Q: The target is UPF0122 protein IAB00_00875, from Bacillota: MHKPEKLKELGKKLLLFDVYGGLLTEKQQQALALTYNDDYSLGEIAALLHISRQAVFDSIRRSEELLQSYEVKLGLIARNRREQQLIERLKLAEQNADWLEVAAVRQALSQELYD

The starting nanobody, numbered sequentially rather than by an antibody scheme, is: QVQLVESGGRLVQTGGSLRLSCAASGDIFSINIMGWFRQAPGKEREFVAAIDIGDGSTYYADSVAGRFTISRDNAKNTVALQMNSLKPEDTAIYYCAADVQRDRGDSAIYWGQGTQVTVSS

Co-folded model of the target and the binder:
């Protein structure tokens, strides 16, 4: 089954892998890297690793679930996104000498630190 | 086998426009979805836009919605990304990607080699 959203979902998986992939075993990292960054299908990975296509599928699914669980517990992607947004607001405020906005960004940063 | 070749990346000024193309060759009838990703220095690769080859529906990242348009070229096998209102944060290597149907419902993702887009102040 293919869905037009598949590439958008791949983008989310790539981000999770980039941030949390080091917490996976080397074998899990290898399987995901072959799937995400190389042009290997599940069947081709299965042939390479001498295991069933189902075993490859199950391993990738478990690894992806682990990566998602790490973000649920740690929230590093969400925090990074919020910090990036605040930094961009600060850059624009400084460029425009908008000191009320600078104060607003500082307040938002203080809330991030104490929440 | 599918090969993807991007073109059109160059230096442009903030506020400018640029059109990228991705030409697909090989087993093109097996392509289900084509799209664009980008990677800025020191950042992770992120999704930009995608188009379903069958029904033409499109999907965009929030950061580019309203500014970028993905389309199929009438010449078939080519997907374009029209980028308007460019900002310095759009600076990245832009990669074409394709989701390709393999045998027995299996699929794989193919990537191009990338084209550099640089947006100056």
């Amino acid at each position: 089954m293919h869905k037009p959203e598949k590439l958008k979902e791949l983008g989310k998986k790539l981000l999770l892998f980039d941030v949390y992939g080091g917490l996976l075993t080397e074998k899990q990292q290898q399987a995901l890297a072959l799937t995400y960054n190389d042009d290997y299908s599940l069947g081709e990975i299965a042939a390479l690793l001498h295991i069933s296509r189902q075993a490859v599928f199950d391993s990738i699914r478990r690894s992806e679930e682990l990566l998602q669980s790490y973000e649920v517990k740690l929230g590093l992607i969400a925090r990074n996104r919020r910090e990036q947004q605040l930094i961009e607001r600060l850059k624009l405020a400084e460029q425009n000498a908008d000191w009320l906005e600078v104060a607003a960004v500082r307040q938002a940063l203080s809330q991030e630190l104490y929440d | 086998q599918v090969q993807l070749v991007e073109s059109g990346g160059r230096l442009v000024q903030t506020g400018g426009s640029l059109r990228l193309s991705c030409a697909a060759s090989g087993d093109i009838f097996s392509i289900n979805i084509m799209g664009w990703f980008r990677q800025a220095p020191g950042k992770e690769r992120e999704f930009v836009a995608a188009i379903d080859i069958g029904d033409g529906s499109t999907y965009y990242a929030d950061s580019v919605a309203g500014r970028f348009t993905i389309s199929r070229d009438n010449a078939k096998n080519t997907v374009a990304l029209q980028m308007n209102s460019l900002k310095p944060e759009d600076t990245a290597i832009y990669y074409c990607a394709a989701d390709v149907q393999r045998d027995r419902g299996d699929s794989a993702i193919y990537w191009g080699q990338g084209t550099q887009v640089t947006v100056s102040s």

A: Every structure and outcome here is a computed prediction, with no laboratory measurement behind it.

Q: The first trial puts leucine in place of the nanobody's Asn32, valine in place of Ile33, leucine in place of Arg102 and glutamate in place of Ser107. What happens?

A: On the target, Asn32 touches His2, Ile33 rests on Lys3, Pro4, Lys6 and Leu7, Arg102 bonds to Asp39 and Glu44, and Ser107 hydrogen-bonds to Lys6. The set is computed to be unfavorable. No reliable pose emerges, so the cause is unclear, and the starting design remains the parent sequence.

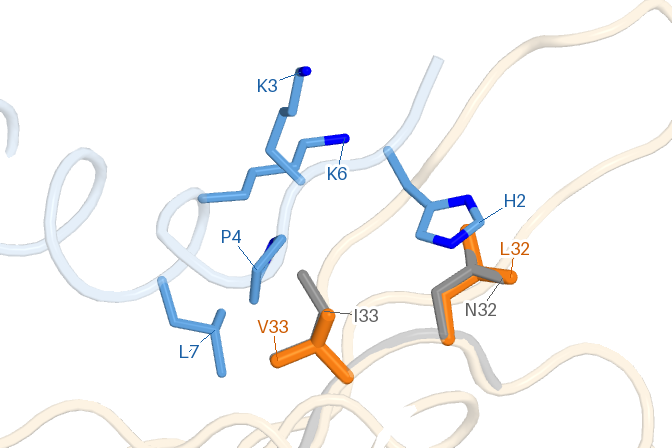
Positions 32 and 33 overlaid on the parent's pose near target His2, Pro4 and Leu7, with old side chains gray, new ones orange and target residues blue. Only one of the repeated predictions is pictured each time, with dashes for its possible hydrogen bonds; the text counts only contacts that most of the models share.

Q: What about glutamine in place of Ile33 alone?

A: In CDR1, the isoleucine offers only nonpolar contact to the target's N-terminal stretch. The variant is a better predicted binder and becomes the parent sequence. Gln33 still touches the target's Leu7 and hydrogen-bonds to the backbone of Pro4 and Leu7. Its amide probably satisfies backbone groups exposed where the helix begins.

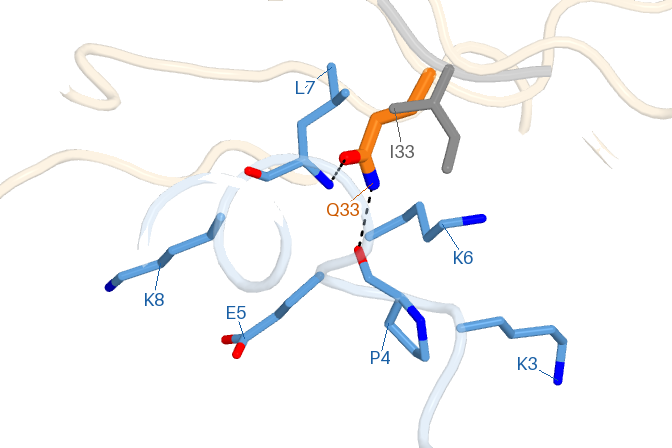
Glutamine replacing Ile33, beside target residues Lys3 through Lys8.

Q: And leucine in place of Gln33?

A: This gives up those two backbone bonds and is predicted to be very harmful. The complex cannot be placed reliably. Leucine's lack of an amide may matter, as may its shape, since the equally nonpolar isoleucine does allow a pose.

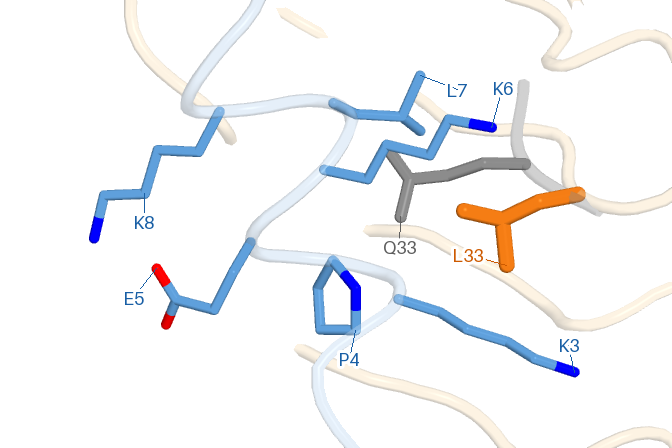
Leucine replacing Gln33, beside target Pro4 and Leu7.

Q: How does CDR3 respond to glutamine in place of Asp99, serine in place of Asp106 and tyrosine in place of Ser107?

A: The aspartates form salt bridges with the target's Lys6 and Arg53 respectively, and Ser107 also bonds to Lys6. The result is a poorer predicted binder. Gln99 reaches the target's Glu5 backbone and Tyr107 meets Pro4, but Ser106 only grazes Arg53. Losing both original charge pairs may outweigh the new contacts.

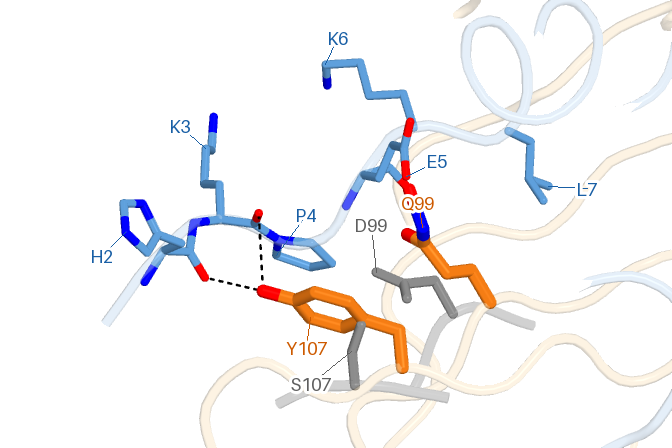
Glutamine at 99 and tyrosine at 107, near target Pro4, Glu5 and Lys6.

Q: Next come alanine in place of Gly35, arginine in place of Ser107 and phenylalanine in place of Ile109.

A: Gly35 lies just within reach of the target's Leu7, Ser107 bonds to Lys6, and Ile109 leans on Leu10. The trio is computed to be strongly unfavorable, with no dependable pose. Added bulk may crowd the helix, or the arginine may repel Lys6.

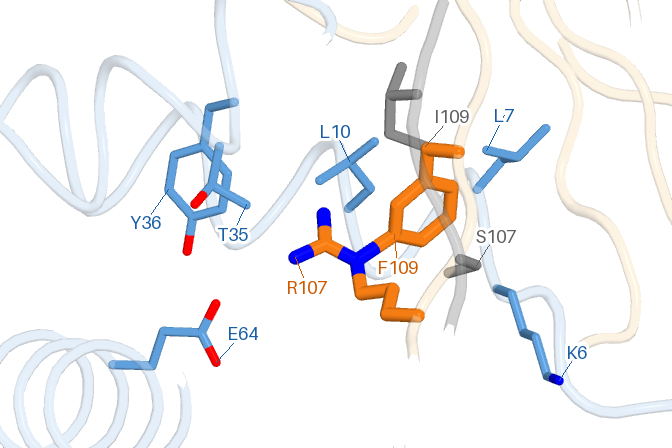
Phenylalanine at 109 and arginine at 107, near target Lys6, Leu10 and Tyr36.

Q: Suppose we have glycine in place of Tyr59, lysine in place of Arg102 and serine in place of Ile109?

A: Tyr59, in CDR2, covers the target's Pro4 and Glu5 and bonds to the Pro4 backbone. Arg102 now only brushes Asp39, Ser41 and Glu44, while Ile109 contacts Leu10. The changes are predicted to be harmless but are not kept. Gly59 and Ser109 make little contact, and Lys102 forms a salt bridge with the target's Glu44, perhaps compensating.

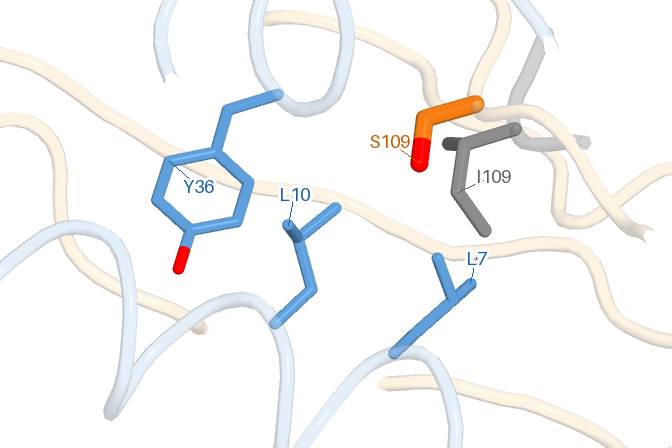
Serine replacing Ile109, near target Leu7, Leu10 and Tyr36.

Q: What of aspartate in place of Gly35, tryptophan in place of Tyr59 and glutamine in place of Tyr110?

A: These sit by the target's Leu7, Pro4 and Asp39, respectively. This is a much poorer predicted binder, lacking a trustworthy pose. Burying a charge beside Leu7 could be costly, though the three effects cannot be separated.

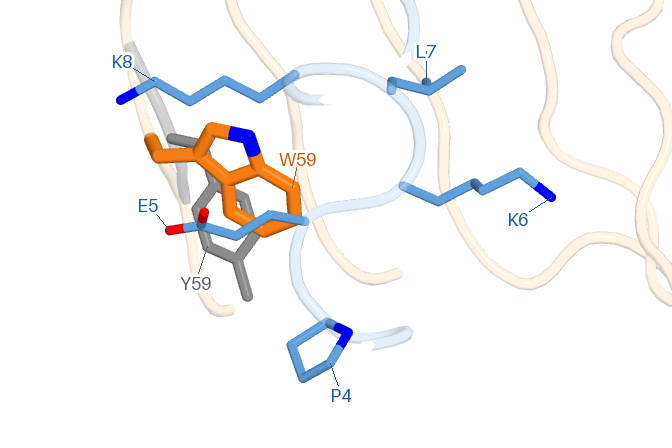
Tryptophan replacing Tyr59, overlaid on the parent's pose near target Pro4 and Glu5.

Q: Take asparagine in place of Gln33, arginine in place of Gly35, and alanine in place of both Asp99 and Asp106.

A: Gln33 and Gly35 face the target's Leu7, and the aspartates pair with Lys6 and Arg53. Together the mutations are predicted to be severely harmful. Without a credible pose, the shorter amide, the bulky arginine and the missing acids all remain possible causes.

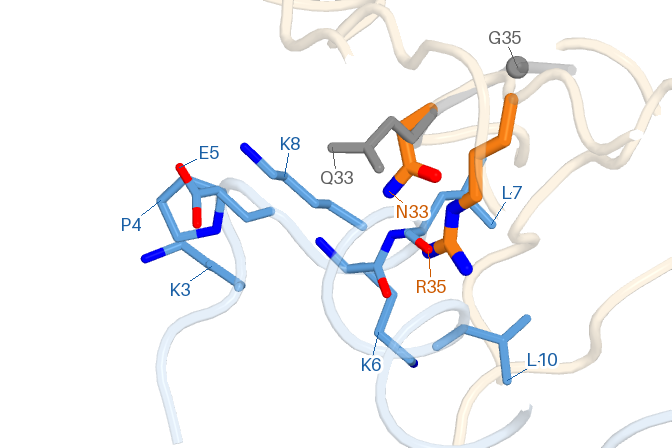
Asparagine at 33 and arginine at 35, overlaid on the parent's pose near target Pro4, Leu7 and Leu10.

Q: How about leucine in place of Ile109?

A: Ile109 lies against the target's Leu10. The swap is computed to be neutral, and the parent sequence stays. Leu109 touches Leu10 and also Tyr36, while the nanobody's Trp111 loses contact with Leu10, suggesting an even trade.

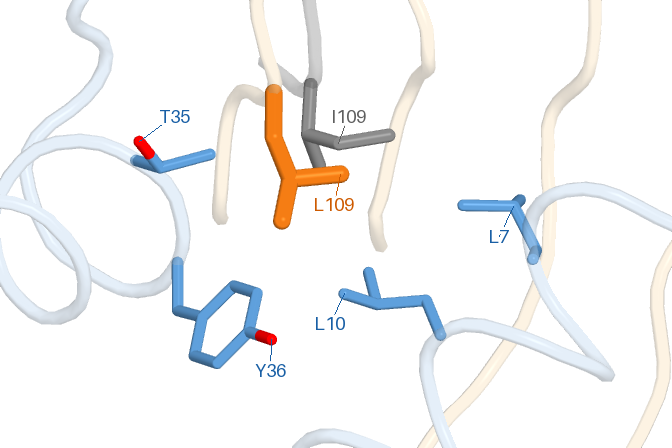
Leucine replacing Ile109, near target Leu10 and Tyr36.

Q: Now consider arginine in place of Tyr59, asparagine in place of Arg102, glutamate in place of Ile109 and phenylalanine in place of Tyr110.

A: On the target, Tyr59 meets Pro4 and Glu5, Arg102 skims Ser41 and its neighbors, Ile109 meets Leu10, and Tyr110 meets Asp39. The combination is computed to be highly unfavorable and yields no convincing pose. A charge against nonpolar Leu10 is one plausible cause.

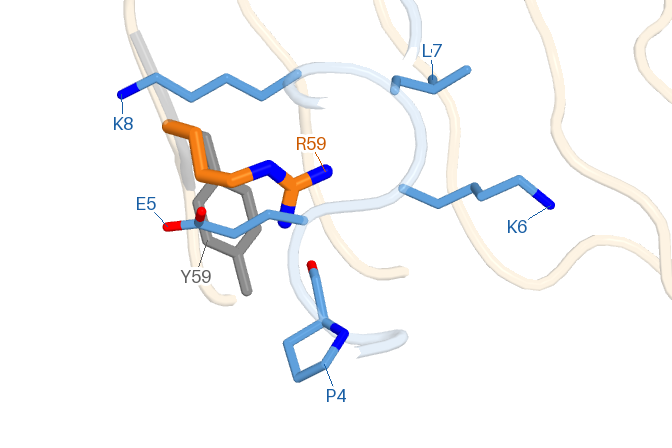
Arginine replacing Tyr59, overlaid on the parent's pose near target Pro4, Glu5 and Lys8.

Q: And histidine in place of Tyr59 by itself?

A: The tyrosine contacts the target's Pro4 and Glu5. The mutation is predicted to be harmless, though it is not adopted. His59 retains only the Glu5 contact, so the hydrogen bond to Pro4 appears dispensable.

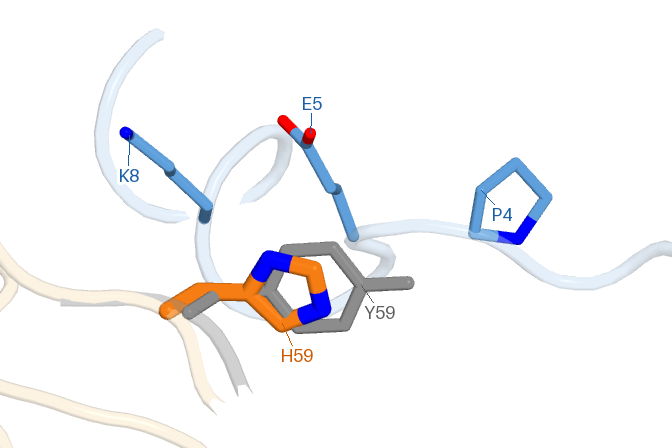
Histidine replacing Tyr59, near target Pro4, Glu5 and Lys8.

Q: What does methionine in place of Asp106 do?

A: It removes the salt bridge to the target's Arg53 and gives a poorer predicted binder. Met106 settles against the target's Leu42 and Phe57, but that nonpolar contact apparently cannot replace the charge pair.

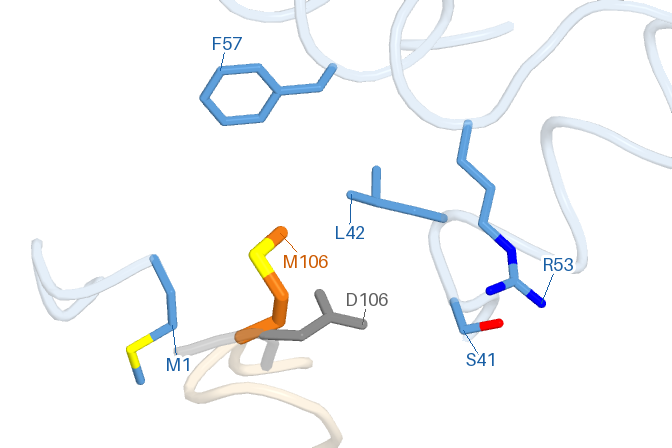
Methionine replacing Asp106, near target Leu42, Arg53 and Phe57.

Q: What follows from valine in place of Gln33, tryptophan in place of Ile53 and leucine in place of Asp99?

A: Gln33 bonds to the target's backbone, Ile53 has no stable contact, and Asp99 pairs with Lys6. The set is predicted to be very harmful. Val33 touches the target's Lys3, Pro4 and Leu7, Trp53 finds no partner, and Leu99 lies along Lys6. The nanobody's Phe37 also loses Leu10 and Leu14. Removing the glutamine's bonds may loosen the fit, though this trial does not isolate that.

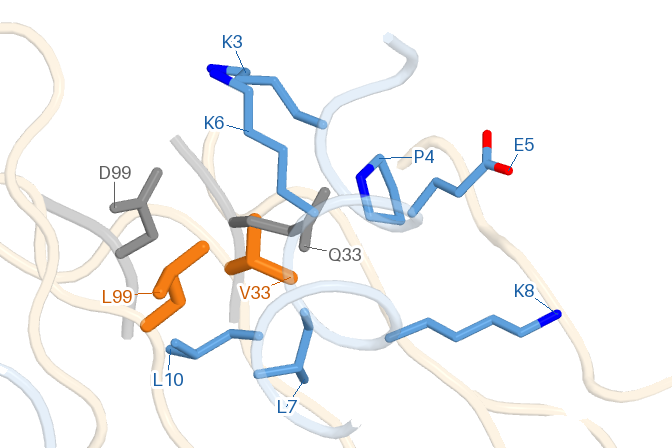
Valine at 33 and leucine at 99, near target Pro4, Lys6 and Leu7.

Q: Then glutamate in place of Asn32, leucine in place of Asp99, aspartate in place of Gly105 and threonine in place of Ile109?

A: Asn32 and Gly105 have no lasting contacts here, Asp99 pairs with the target's Lys6, and Ile109 touches Leu10. This is computed to be favorable, and all four enter the parent sequence. Glu32 takes over the Lys6 salt bridge, Leu99 nestles against Lys6 and Leu7, Asp105 meets Phe57, and Thr109 keeps Leu10. The nanobody's Asp52 also pairs with Lys3. Relocating the acid may free position 99 for nonpolar contact, but the credit is shared.

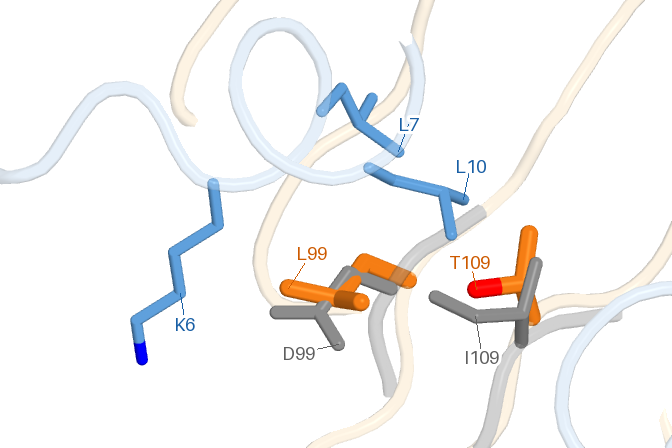
Threonine at 109 and leucine at 99, near target Lys6, Leu7 and Leu10.

Q: How about tryptophan in place of Glu32, asparagine in place of Asp55, glycine in place of Ser57 and glutamate in place of Asp106?

A: Glu32 pairs with the target's Lys6, Asp55 touches Lys3, Ser57 grazes it, and Asp106 bonds to the Leu42 backbone. The variant is a poorer predicted binder. Trp32 meets Pro4, Asn55 and Gly57 make no steady contact, and Glu106 keeps the backbone bond while pairing with Arg53. The salt bridges to Lys6 and Lys3 both vanish, which may explain the decline.

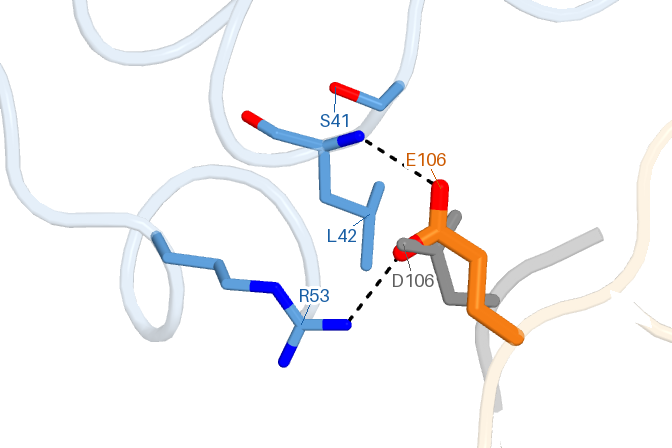
Glutamate replacing Asp106, near target Ser41, Leu42 and Arg53.

Q: And tryptophan in place of Ile53 alone?

A: Ile53 makes no consistent contact with the target. The mutation is computed to be neutral and is left out. Trp53 also stays clear, so it is unlikely to explain the earlier setback that included it.

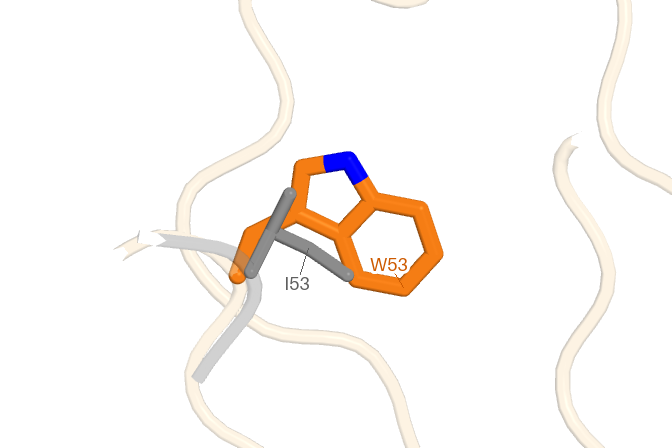
Tryptophan replacing Ile53, with no target residue close enough to draw.

Q: What about glycine in place of Ser30, leucine in place of Arg102 and glutamate in place of Ser107?

A: Only Arg102 has a steady contact, with the target's Ser41. The three are predicted to be helpful and join the parent sequence. Gly30 stays clear and Leu102 hardly reaches Ser41, but Glu107 rests on the target's Leu42, forming a backbone-to-backbone hydrogen bond. The nanobody's Asp106 gains bonds to Ser41 and Gly43, so CDR3 may be better seated. The same mutations at 102 and 107 appear in the unfavorable first trial, suggesting that context matters.

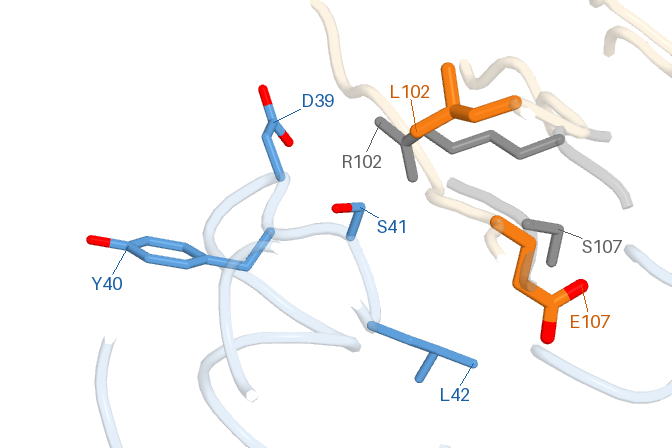
Leucine at 102 and glutamate at 107, near target Asp39, Ser41 and Leu42.

Q: Consider glutamate in place of Asp52, valine in place of both Tyr59 and Leu99, and glycine in place of Asp106.

A: On the target, Asp52 pairs with Lys3, Tyr59 contacts Glu5 through Lys8, Leu99 touches Lys6, and Asp106 bonds to Ser41, Leu42, Gly43 and Arg53. A far poorer predicted binder results. Glu52 shifts to Pro4, both valines still touch the target, and Gly106 makes almost no contact. Losing two salt bridges and several hydrogen bonds is the likely cost.

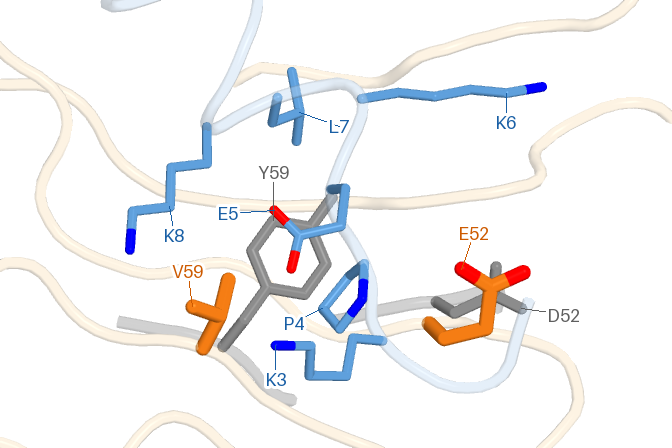
Valine at 59 and glutamate at 52, near target Lys3, Pro4 and Lys8.

Q: And alanine in place of Met34?

A: Met34 scarcely reaches the target's Leu7. The change is predicted to be harmless and is not retained. Ala34 is just as marginal, probably because this side chain usually points into the nanobody's core.

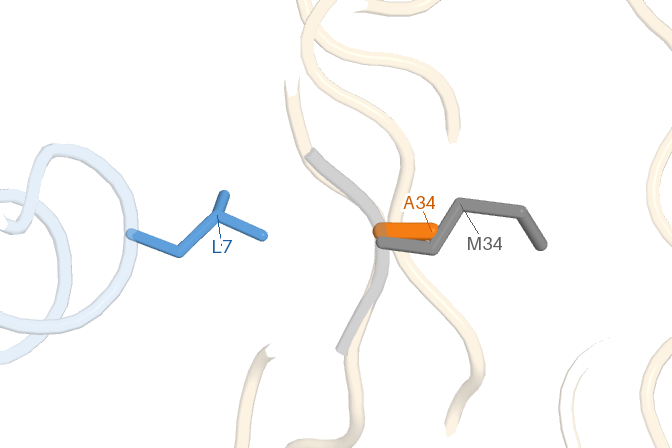
Alanine replacing Met34, near target Leu7.

Q: Which design is best overall?

A: The parent sequence carrying Gly30, Glu32, Gln33, Leu99, Leu102, Asp105, Glu107 and Thr109 is a far better predicted binder than the start, with a confidently modelled interface: QVQLVESGGRLVQTGGSLRLSCAASGDIFGIEQMGWFRQAPGKEREFVAAIDIGDGSTYYADSVAGRFTISRDNAKNTVALQMNSLKPEDTAIYYCAALVQLDRDDEATYWGQGTQVTVSS

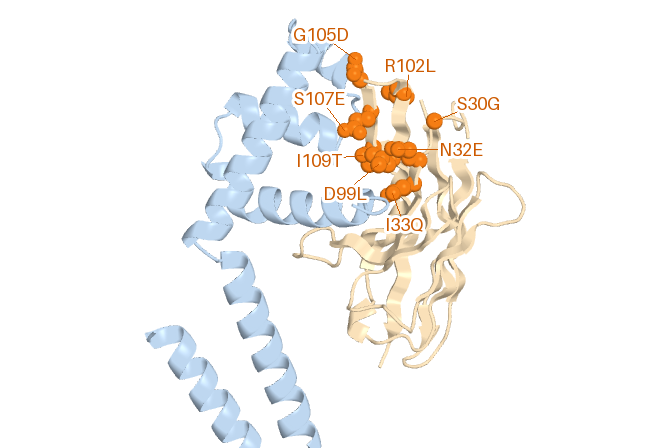
The final complex, with target pale blue, binder pale orange and side chains that differ from the start as orange spheres.

Q: What does this target want from a binder?

A: The predictions favor a nonpolar surface against the target's Leu7, Leu10 and Leu14, supplied here by the nanobody's Phe37, Phe47 and Trp111, which are never varied. Around it, they favor glutamine at 33 for the target's exposed backbone, and acids at 32, 52 and 106 facing its Lys6, Lys3 and Arg53. Gln33 and Asp106 have support from single mutations; Glu32, Asp52, Leu99 and Glu107 are supported only in combinations. Positions 34, 53, 59 and 109 tolerate some substitution.

The predictions argue against a nonpolar residue at 33 or removing the acid at 106. Replacing Gly35 also looks risky, although it is only ever changed alongside other mutations.